The target is a colicin D immunity protein domain-containing protein from Eubacteriales: MDELKQLFKELFILLEQNGDSSYSSQMKILERVLKIIDGDGDDLEKFSQVACEYKKLFLPKSGLSEFYVWKDELAERKKINDTLETIKKRLWEIFG

The starting design is a 74-residue minibinder: SEEEEEEEAARQKEIFEIVKKLIEERKSEGVPSVDFLSAVFRKIIELAWLGATDEEIEEDINKIFEKFKEKRNQ

Backbone model:
């Protein structure tokens, strides 16, 4: 469960720092995911609940599936979006 | 149909509880990895869809335990 916590925490930070108000629903979902992971309970139960929330975050035509961060400096833009894609790829491997 | 989906979902819950007990019985073998939990969760869905018996569930879940044990020992 530590890997899941890190993935969703990094995603939350990226969205908090780089998203706008249109992602408020996704921010609430991420808060709920982190509470599930940190809460009491069985790891399989937590995994199942997080899988349900993941599907809400990454709907094919909306949510975080198309989230991209624009920065004027190319190096910063590449660093942020490469990190984002690494997170999205790993989450897809786990839940996809 | 909706009725088939509801029956499958109910069976998934039953299988989920069986698998929780199996994992608890073997928790001394280490903390489950995310990849193990992913494999088990996918298997629960498959077993519900196939209409697996409790014996078949235990057999398939134990195979996943052995798969991840072998990977760790390599």
């Amino acid at each position: 469960m530590d890997e899941l916590k890190q993935l969703f925490k990094e995603l939350f930070i990226l969205l908090e720092q780089n998203g706008d108000s249109s992602y408020s629903s996704q921010m609430k979902i991420l808060e709920r995911v982190l509470k599930i992971i940190d809460g009491d309970g069985d790891d399989l139960e937590k995994f199942s609940q997080v899988a349900c929330e993941y599907k809400k975050l990454f709907l094919p035509k909306s949510g975080l599936s198309e989230f991209y961060v624009w920065k004027d400096e190319l190096a910063e833009r590449k660093k942020i979006n490469d990190t984002l894609e690494t997170i999205k790829k790993r989450l897809w491997e786990i839940f996809g | 149909s909706e009725e088939e989906e509801e029956e499958e979902a109910a069976r998934q819950k039953e299988i989920f509880e069986i698998v929780k007990k199996l994992i608890e019985e073997r928790k001394s073998e280490g903390v489950p990895s995310v990849d193990f939990l992913s494999a088990v969760f996918r298997k629960i869905i498959e077993l519900a869809w196939l209409g697996a018996t409790d014996e078949e569930i235990e057999e398939d879940i134990n195979k996943i335990f052995e798969k991840f044990k072998e990977k760790r020992n390599q």

The site has two neighboring parts. One is target residues D42 to A51, where hydrophobic L44 and F47 lie beside acidic D42, D43 and E45. The other is the end of the target chain, from R90 to G96. Binder helix 1 meets the first part, and helix 2 spans both. All structures and outcomes here come from computation, and no affinity has been measured. Each step makes substitutions in the working design, the best binder so far.

Step 1 is F16W/K20R/F41P/R42I. On helix 1, F16 and K20 lie against target L44 and E45. On helix 2, F41 touches target F47, S48 and A51, and R42 hydrogen-bonds to the backbone of target E93, I94 and G96. The substitutions weaken predicted affinity. The binder shifts, bringing P41 and I42 against target C52 and breaking the salt bridge from D35 to target R90. Proline may distort helix 2, and isoleucine cannot replace arginine's side-chain hydrogen bonds.

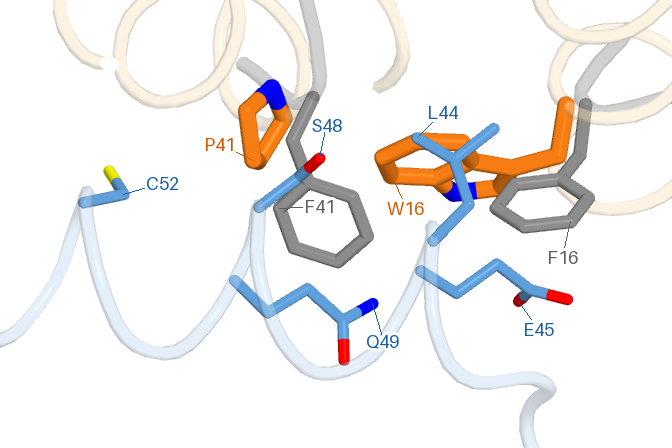
F16W and F41P near target L44, E45, S48 and C52, with the old binder laid onto the new pose, old side chains gray, new ones orange and target residues blue. Only one of the repeated predictions is pictured each time, with dashes for its possible hydrogen bonds; some don't hold up in repeat predictions, and the text doesn't count them.

Step 2, V31M/S38Q/R42Q, alters a loop valine that grazes target D43, along with S38, which touches target F47 and bonds to the target I94 backbone, and R42. Set against the working design, this variant is predicted to bind far more weakly. M31 stays peripheral, Q38 bonds to the target E93 backbone instead, and Q42 finds no lasting partner. Glutamine can donate hydrogen bonds, but it apparently cannot reproduce the original arrangement.

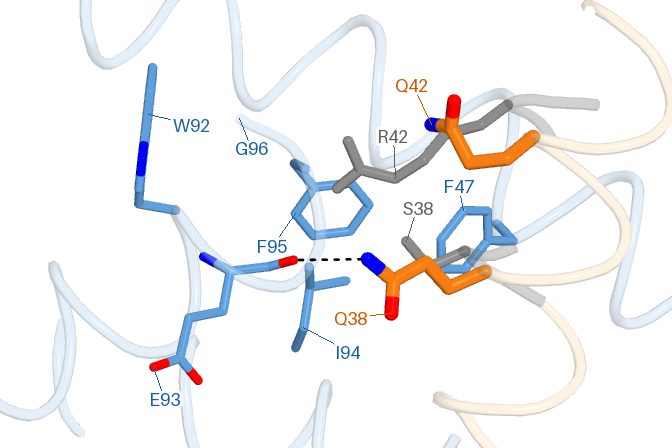
S38Q and R42Q beside target F47 and W92 through G96.

Step 3, F16M/F41H/W49E, replaces three aromatic residues. F16 touches target L44, E45 and S48, F41 touches target F47, S48 and A51, and W49 on helix 2 has no regular contact. Predicted affinity moves upward, and this becomes the working design. M16 retains target L44, H41 retains target F47 and S48, and E49 stays off the interface. Histidine may suit the polar hydroxyl of target S48, although no single substitution can be credited.

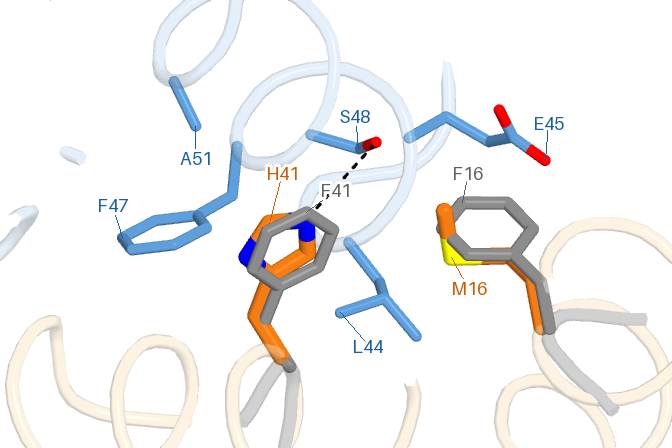
F41H and F16M with target L44, E45, F47, S48 and A51.

Step 4, M16R/H41S/R42Y, changes the residues contacting target L44, target F47 and S48, and the backbone of target E93 and G96, respectively. It greatly weakens computed affinity. R16 still reaches target L44, S41 keeps only target F47, and Y42 bonds to the backbone of target F95 and G96. Backbone bonds alone seem insufficient, and the lost charge at 42 or ring at 41 may matter.

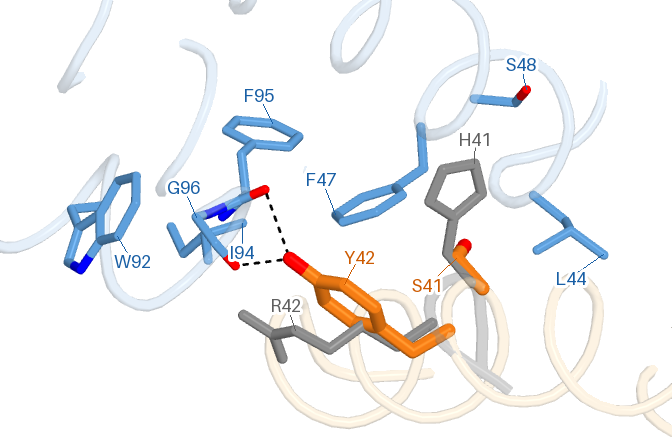
R42Y and H41S near target F47, S48, F95 and G96.

Step 5 is V19D/V34M/L37F/S38F. V19 on helix 1 rests on target L44. On helix 2, V34 and S38 meet target I94, while L37 sits among target D43, L44 and F47. The variant is a far weaker binder in the prediction, which yields no reliable placement. With no contacts to inspect, a charge beside target L44 and crowding at 37 and 38 are only plausible causes.

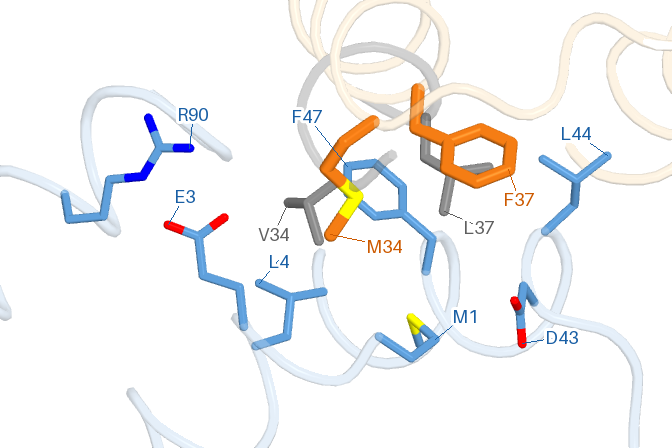
L37F and V34M with target L4, D43, L44 and F47.

Step 6, A10R/V19A/R42K, changes a noncontacting alanine on helix 1, the valine on target L44, and the arginine bonded to target E93 and G96. Predicted affinity hardly moves, so the working design stays. R10 makes no stable contact, A19 skims target L44, and K42 only brushes the end of the target chain. Losing those hydrogen bonds with so little net effect suggests that positive charge matters at 42, near acidic target E93 and the chain terminus.

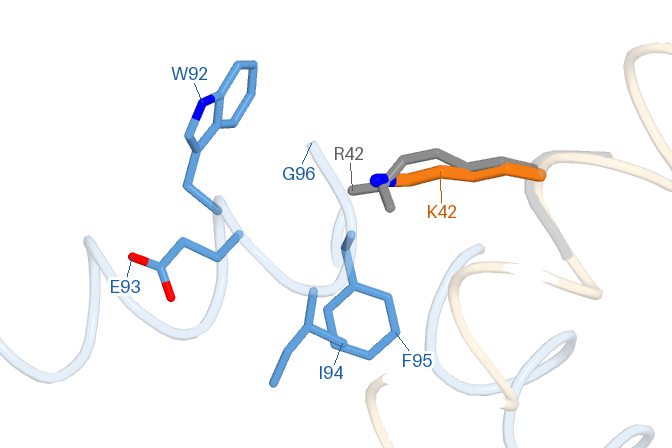
R42K beside target W92 through G96.

Step 7 is I23F/V34I/D35S/S38A. I23 on helix 1 touches target L44, V34 and S38 touch target I94, and D35 on helix 2 pairs with target R90. The set sharply weakens modelled affinity. F23 keeps its contact and I34 adds target M1 and L4, but S35 loses the salt bridge and A38 the backbone hydrogen bond. Extra hydrophobic contact apparently fails to repay these polar losses.

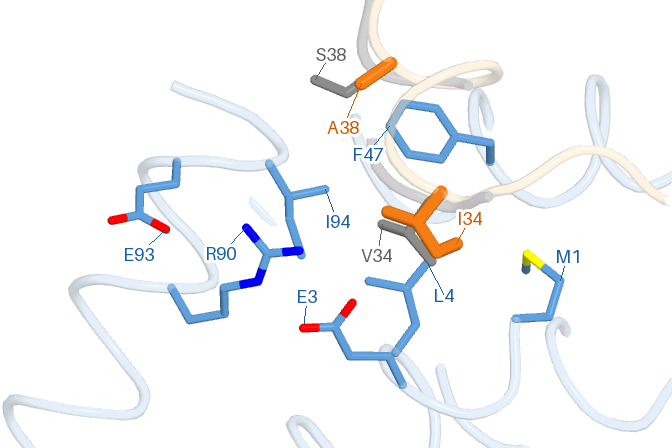
V34I and S38A among target M1, L4, F47 and I94.

Step 8 is E17A/K20Y/L37Q/R42I. E17 on helix 1 lies near the like charge of target E45, with which K20 forms a salt bridge. L37 covers target L44 and F47, and R42 holds the end of the target chain. This variant is expected to bind far more weakly and has no dependable pose. Any relief of repulsion is probably outweighed by removing two positive charges and making position 37 polar.

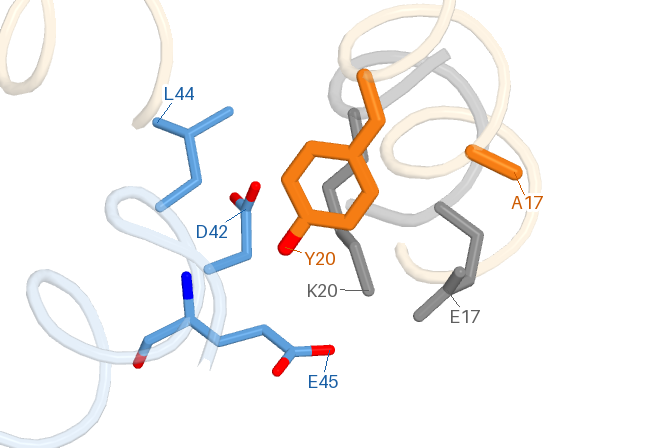
K20Y and E17A near target D42, L44 and E45.

Step 9, D35E/L37M/R42L, changes the partner of target R90, the leucine on target D43, L44 and F47, and the arginine bonded to target E93 and G96. Computed affinity falls steeply. E35 and M37 preserve their predecessors' contacts, whereas L42 disengages. Position 42 is therefore the likeliest cause, though the two conservative substitutions could also fit less well.

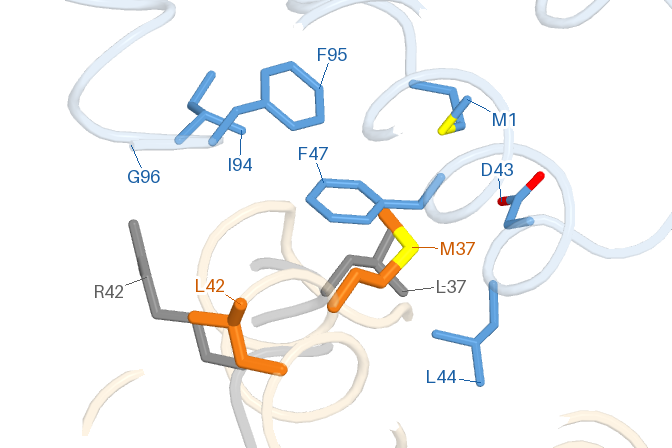
L37M and R42L with target L44, F47, I94 and G96.

Step 10 is K20I/H41Q/R42H. K20 lies along target D42, L44 and E45, H41 meets target F47 and S48, and R42 bonds to target E93 and G96. The substitutions strongly reduce predicted affinity. I20 cannot form the salt bridge to target E45, Q41 keeps both neighbors, and H42 bonds only to target G96. Since histidine is mostly neutral, the binder likely suffers from losing two positive charges against an acidic surface.

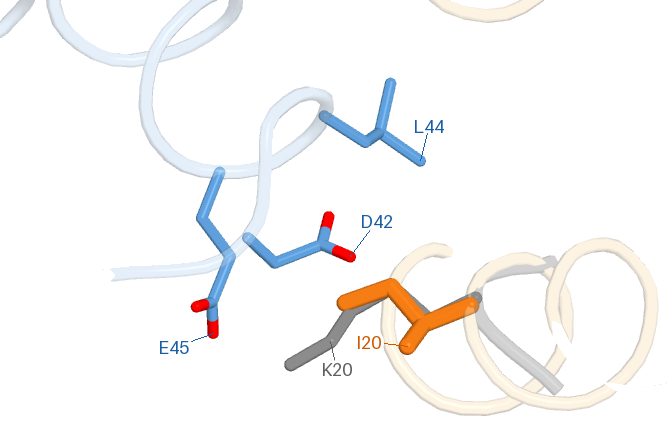
K20I beside target D42, L44 and E45.

Step 11, E17K/K20I/D35L, replaces the two charged residues near target E45 and the one paired with target R90. Compared with the working design, it is a weaker predicted binder. I20 still lies against target D42, L44 and E45, but the salt bridges from 20 and 35 are gone, and K17 forms no replacement. A charge seems most useful where it can reach its partner.

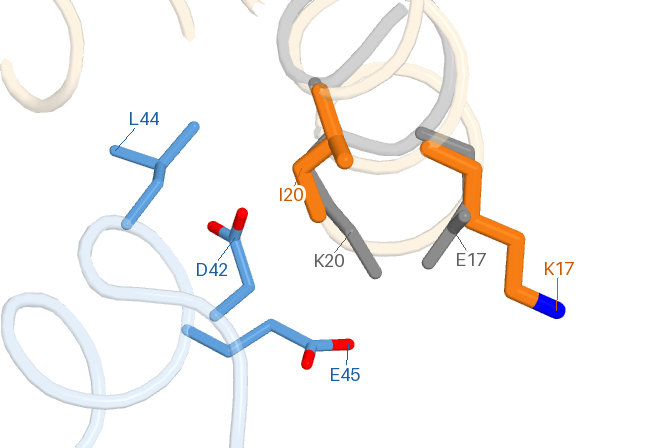
K20I and E17K with target D42, L44 and E45.

Step 12, M16A/V19A/H41F, shortens two side chains on target L44 and restores phenylalanine against target F47 and S48. Modelled affinity moves downward. F41 regains target A51, while both alanines scarcely reach target L44. V19A was present in step 6 without a net penalty, so the cost may come from trimming 16 as well, or from losing the histidine.

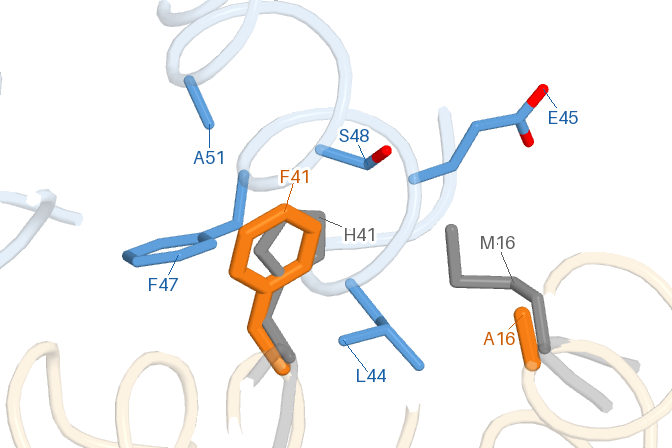
H41F and M16A near target L44, F47, S48 and A51.

Step 13 is M16F/S38W/V40R. M16 and the helix 2 residue V40 both contact target L44, while S38 sits against target F47 and I94. The combination severely weakens predicted affinity, and the binder's position becomes uncertain. Tryptophan is probably too large for the serine's space, and arginine would bring charge into a hydrophobic contact.

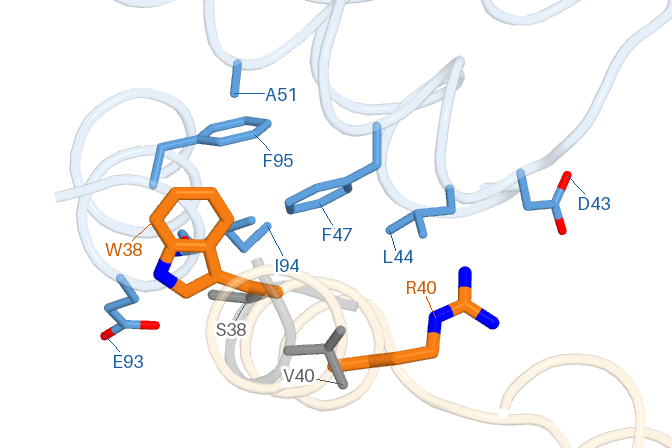
S38W and V40R with target L44, F47 and I94.

Step 14, D35W/L37F/H41L/R42L, changes the face of helix 2 that meets target R90, L44, F47, S48 and the terminal backbone. The variant is computed to be a much weaker binder. F37 and L41 keep the old contacts, W35 leaves target R90 for target E93 and I94, and L42 has no lasting contact. Hydrophobic side chains appear to be poor replacements for the charges at 35 and 42.

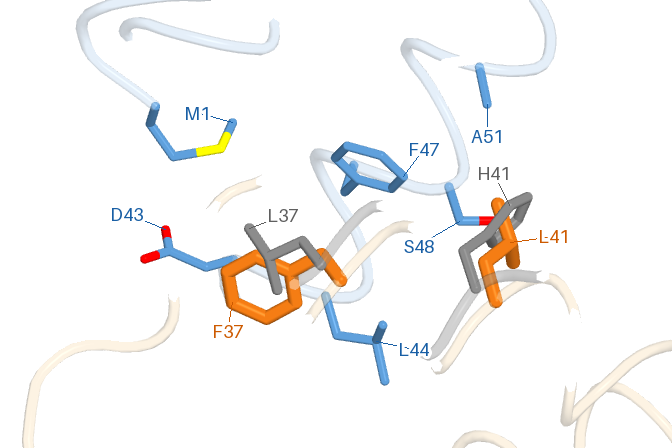
L37F and H41L beside target D43, L44, F47 and S48.

Step 15 is M16F/K20R/R42G/I44Q. M16 rests on target L44, which binder I44 on helix 2 only grazes. K20 pairs with target E45, and R42 bonds to target E93 and G96. Expected affinity drops a long way. F16 adds target E45, R20 bridges to target D42 and E45, and Q44 remains marginal. G42 loses contact, however, and the missing charge, perhaps with a less stable helix, likely outweighs those gains.

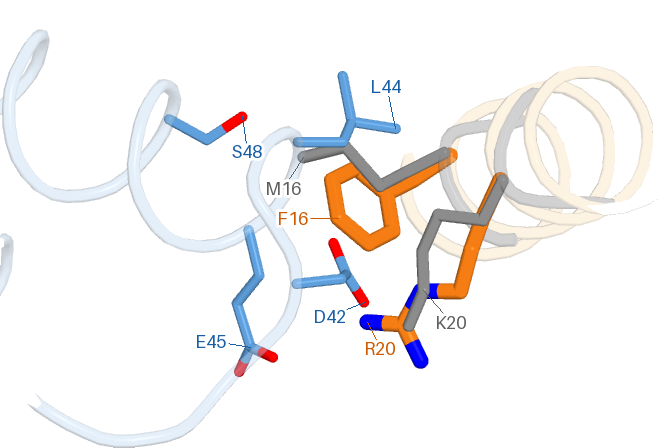
K20R and M16F near target D42, L44, E45 and S48.

Step 16, M16W/D35F/H41S, replaces residues contacting target L44, target R90, and target F47 and S48, respectively. It greatly lowers predicted affinity, and no trustworthy pose emerges to explain why. Phenylalanine cannot form the salt bridge from 35 and serine covers less surface at 41, so either could contribute, as could the bulk of W16.

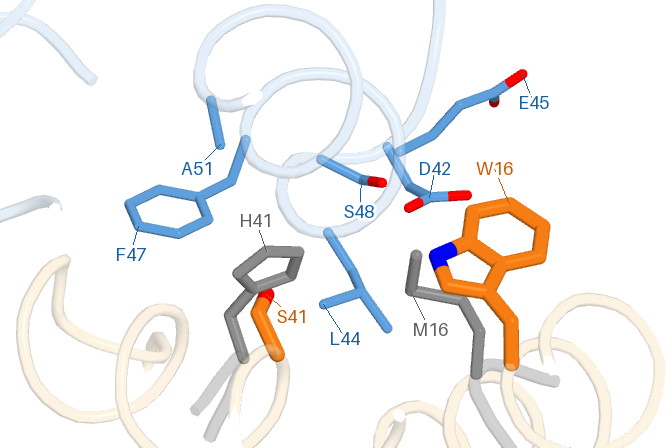
M16W and H41S with target L44, E45, F47 and S48.

Step 17 is V19T/I23Y/V34L/D35H. V19 and I23 touch target L44, V34 touches target I94, and D35 pairs with target R90. Against the working design, this is a far weaker binder in the model. Y23 keeps target L44 as T19 recedes, and L34 adds target E3 and F47, but H35 has no stable partner. As in step 7, wider contact at 34 seems unable to offset the missing salt bridge.

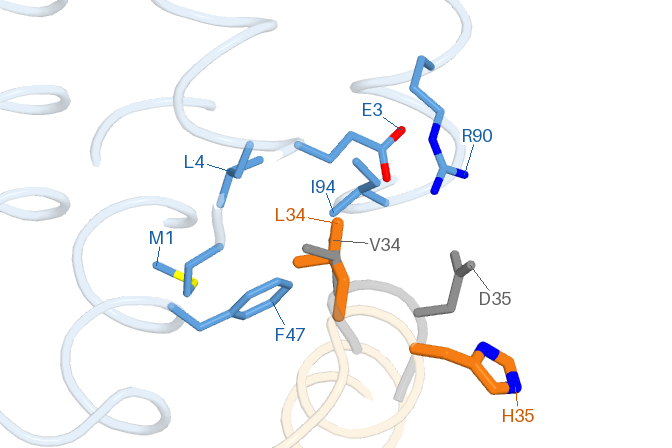
V34L and D35H among target E3, F47, R90 and I94.

Step 18, M16I/V34M/L37T, changes the methionine on target L44, the valine on target I94, and the leucine spanning target D43, L44 and F47. Predicted affinity moves far downward. I16 keeps its contact and M34 spreads onto target M1, L4 and F47, while T37 reaches only target F47. Threonine is probably too short and polar for this central position, although the larger residue at 34 may also carry a cost.

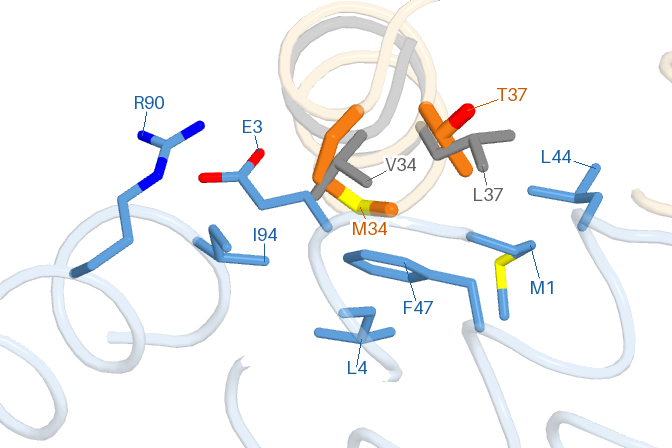
V34M and L37T near target M1, L4, L44, F47 and I94.

Step 19 is V19A/F36L/F65M/E66D. V19 touches target L44, whereas F36 on helix 2 and F65 and E66 on helix 3 have no regular target contact. The substitutions improve predicted affinity and pass into the working design. A19 only skims target L44, and the other three remain off the interface. The contacts do not explain the gain, though a change in how the binder's own helices fit together is possible.

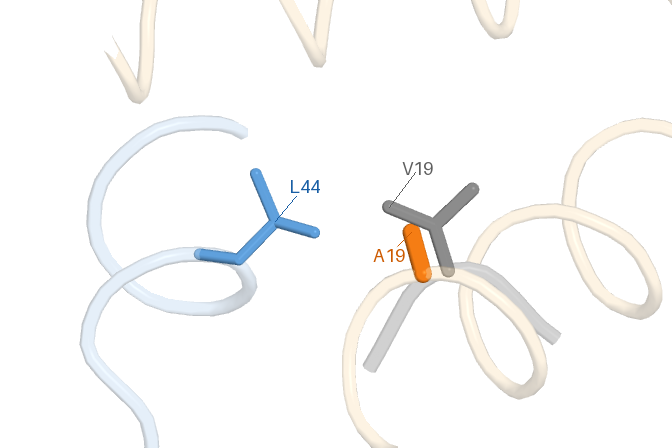
V19A beside target L44.

The best design overall combines steps 3 and 19: SEEEEEEEAARQKEIMEIAKKLIEERKSEGVPSVDLLSAVHRKIIELAELGATDEEIEEDINKIMDKFKEKRNQ

It carries F16M/V19A/F36L/F41H/W49E/F65M/E66D and is predicted to bind far better than the starting design. Its interface is modelled with confidence and includes a hydrogen bond from H41 to target S48.

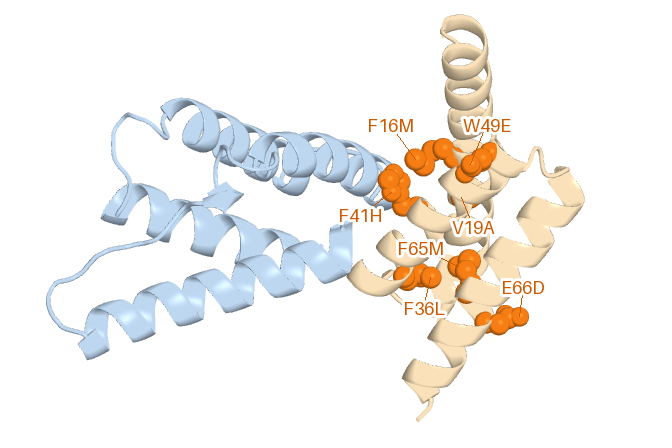
The whole final complex, with the target pale blue, the binder pale orange and side chains that differ from the start as orange spheres.

For this target, the predictions favor a moderately sized hydrophobic center bordered by well-placed polar groups. Binder L37 covers target L44 and F47, M16 and V40 add to the cover on target L44, and V34 meets target L4 and I94. Position 19 can be as small as alanine. Serine at 38 fits against target F47 while bonding to the target I94 backbone, and histidine at 41 offers both a ring and a polar partner for target S48. Around this center, the favored charges are lysine at 20 for target E45, aspartate at 35 for target R90, and arginine, or possibly lysine, at 42 for the end of the target chain.

The predictions disfavor designs that remove those charges, put polar residues at 37 or bulky ones at 38, or introduce proline or glycine into helix 2. Added contact from larger side chains at 34 does not rescue such designs. Because every step changes several residues together, these preferences are inferences, best supported where the pattern recurs, as it does at 35 and 42.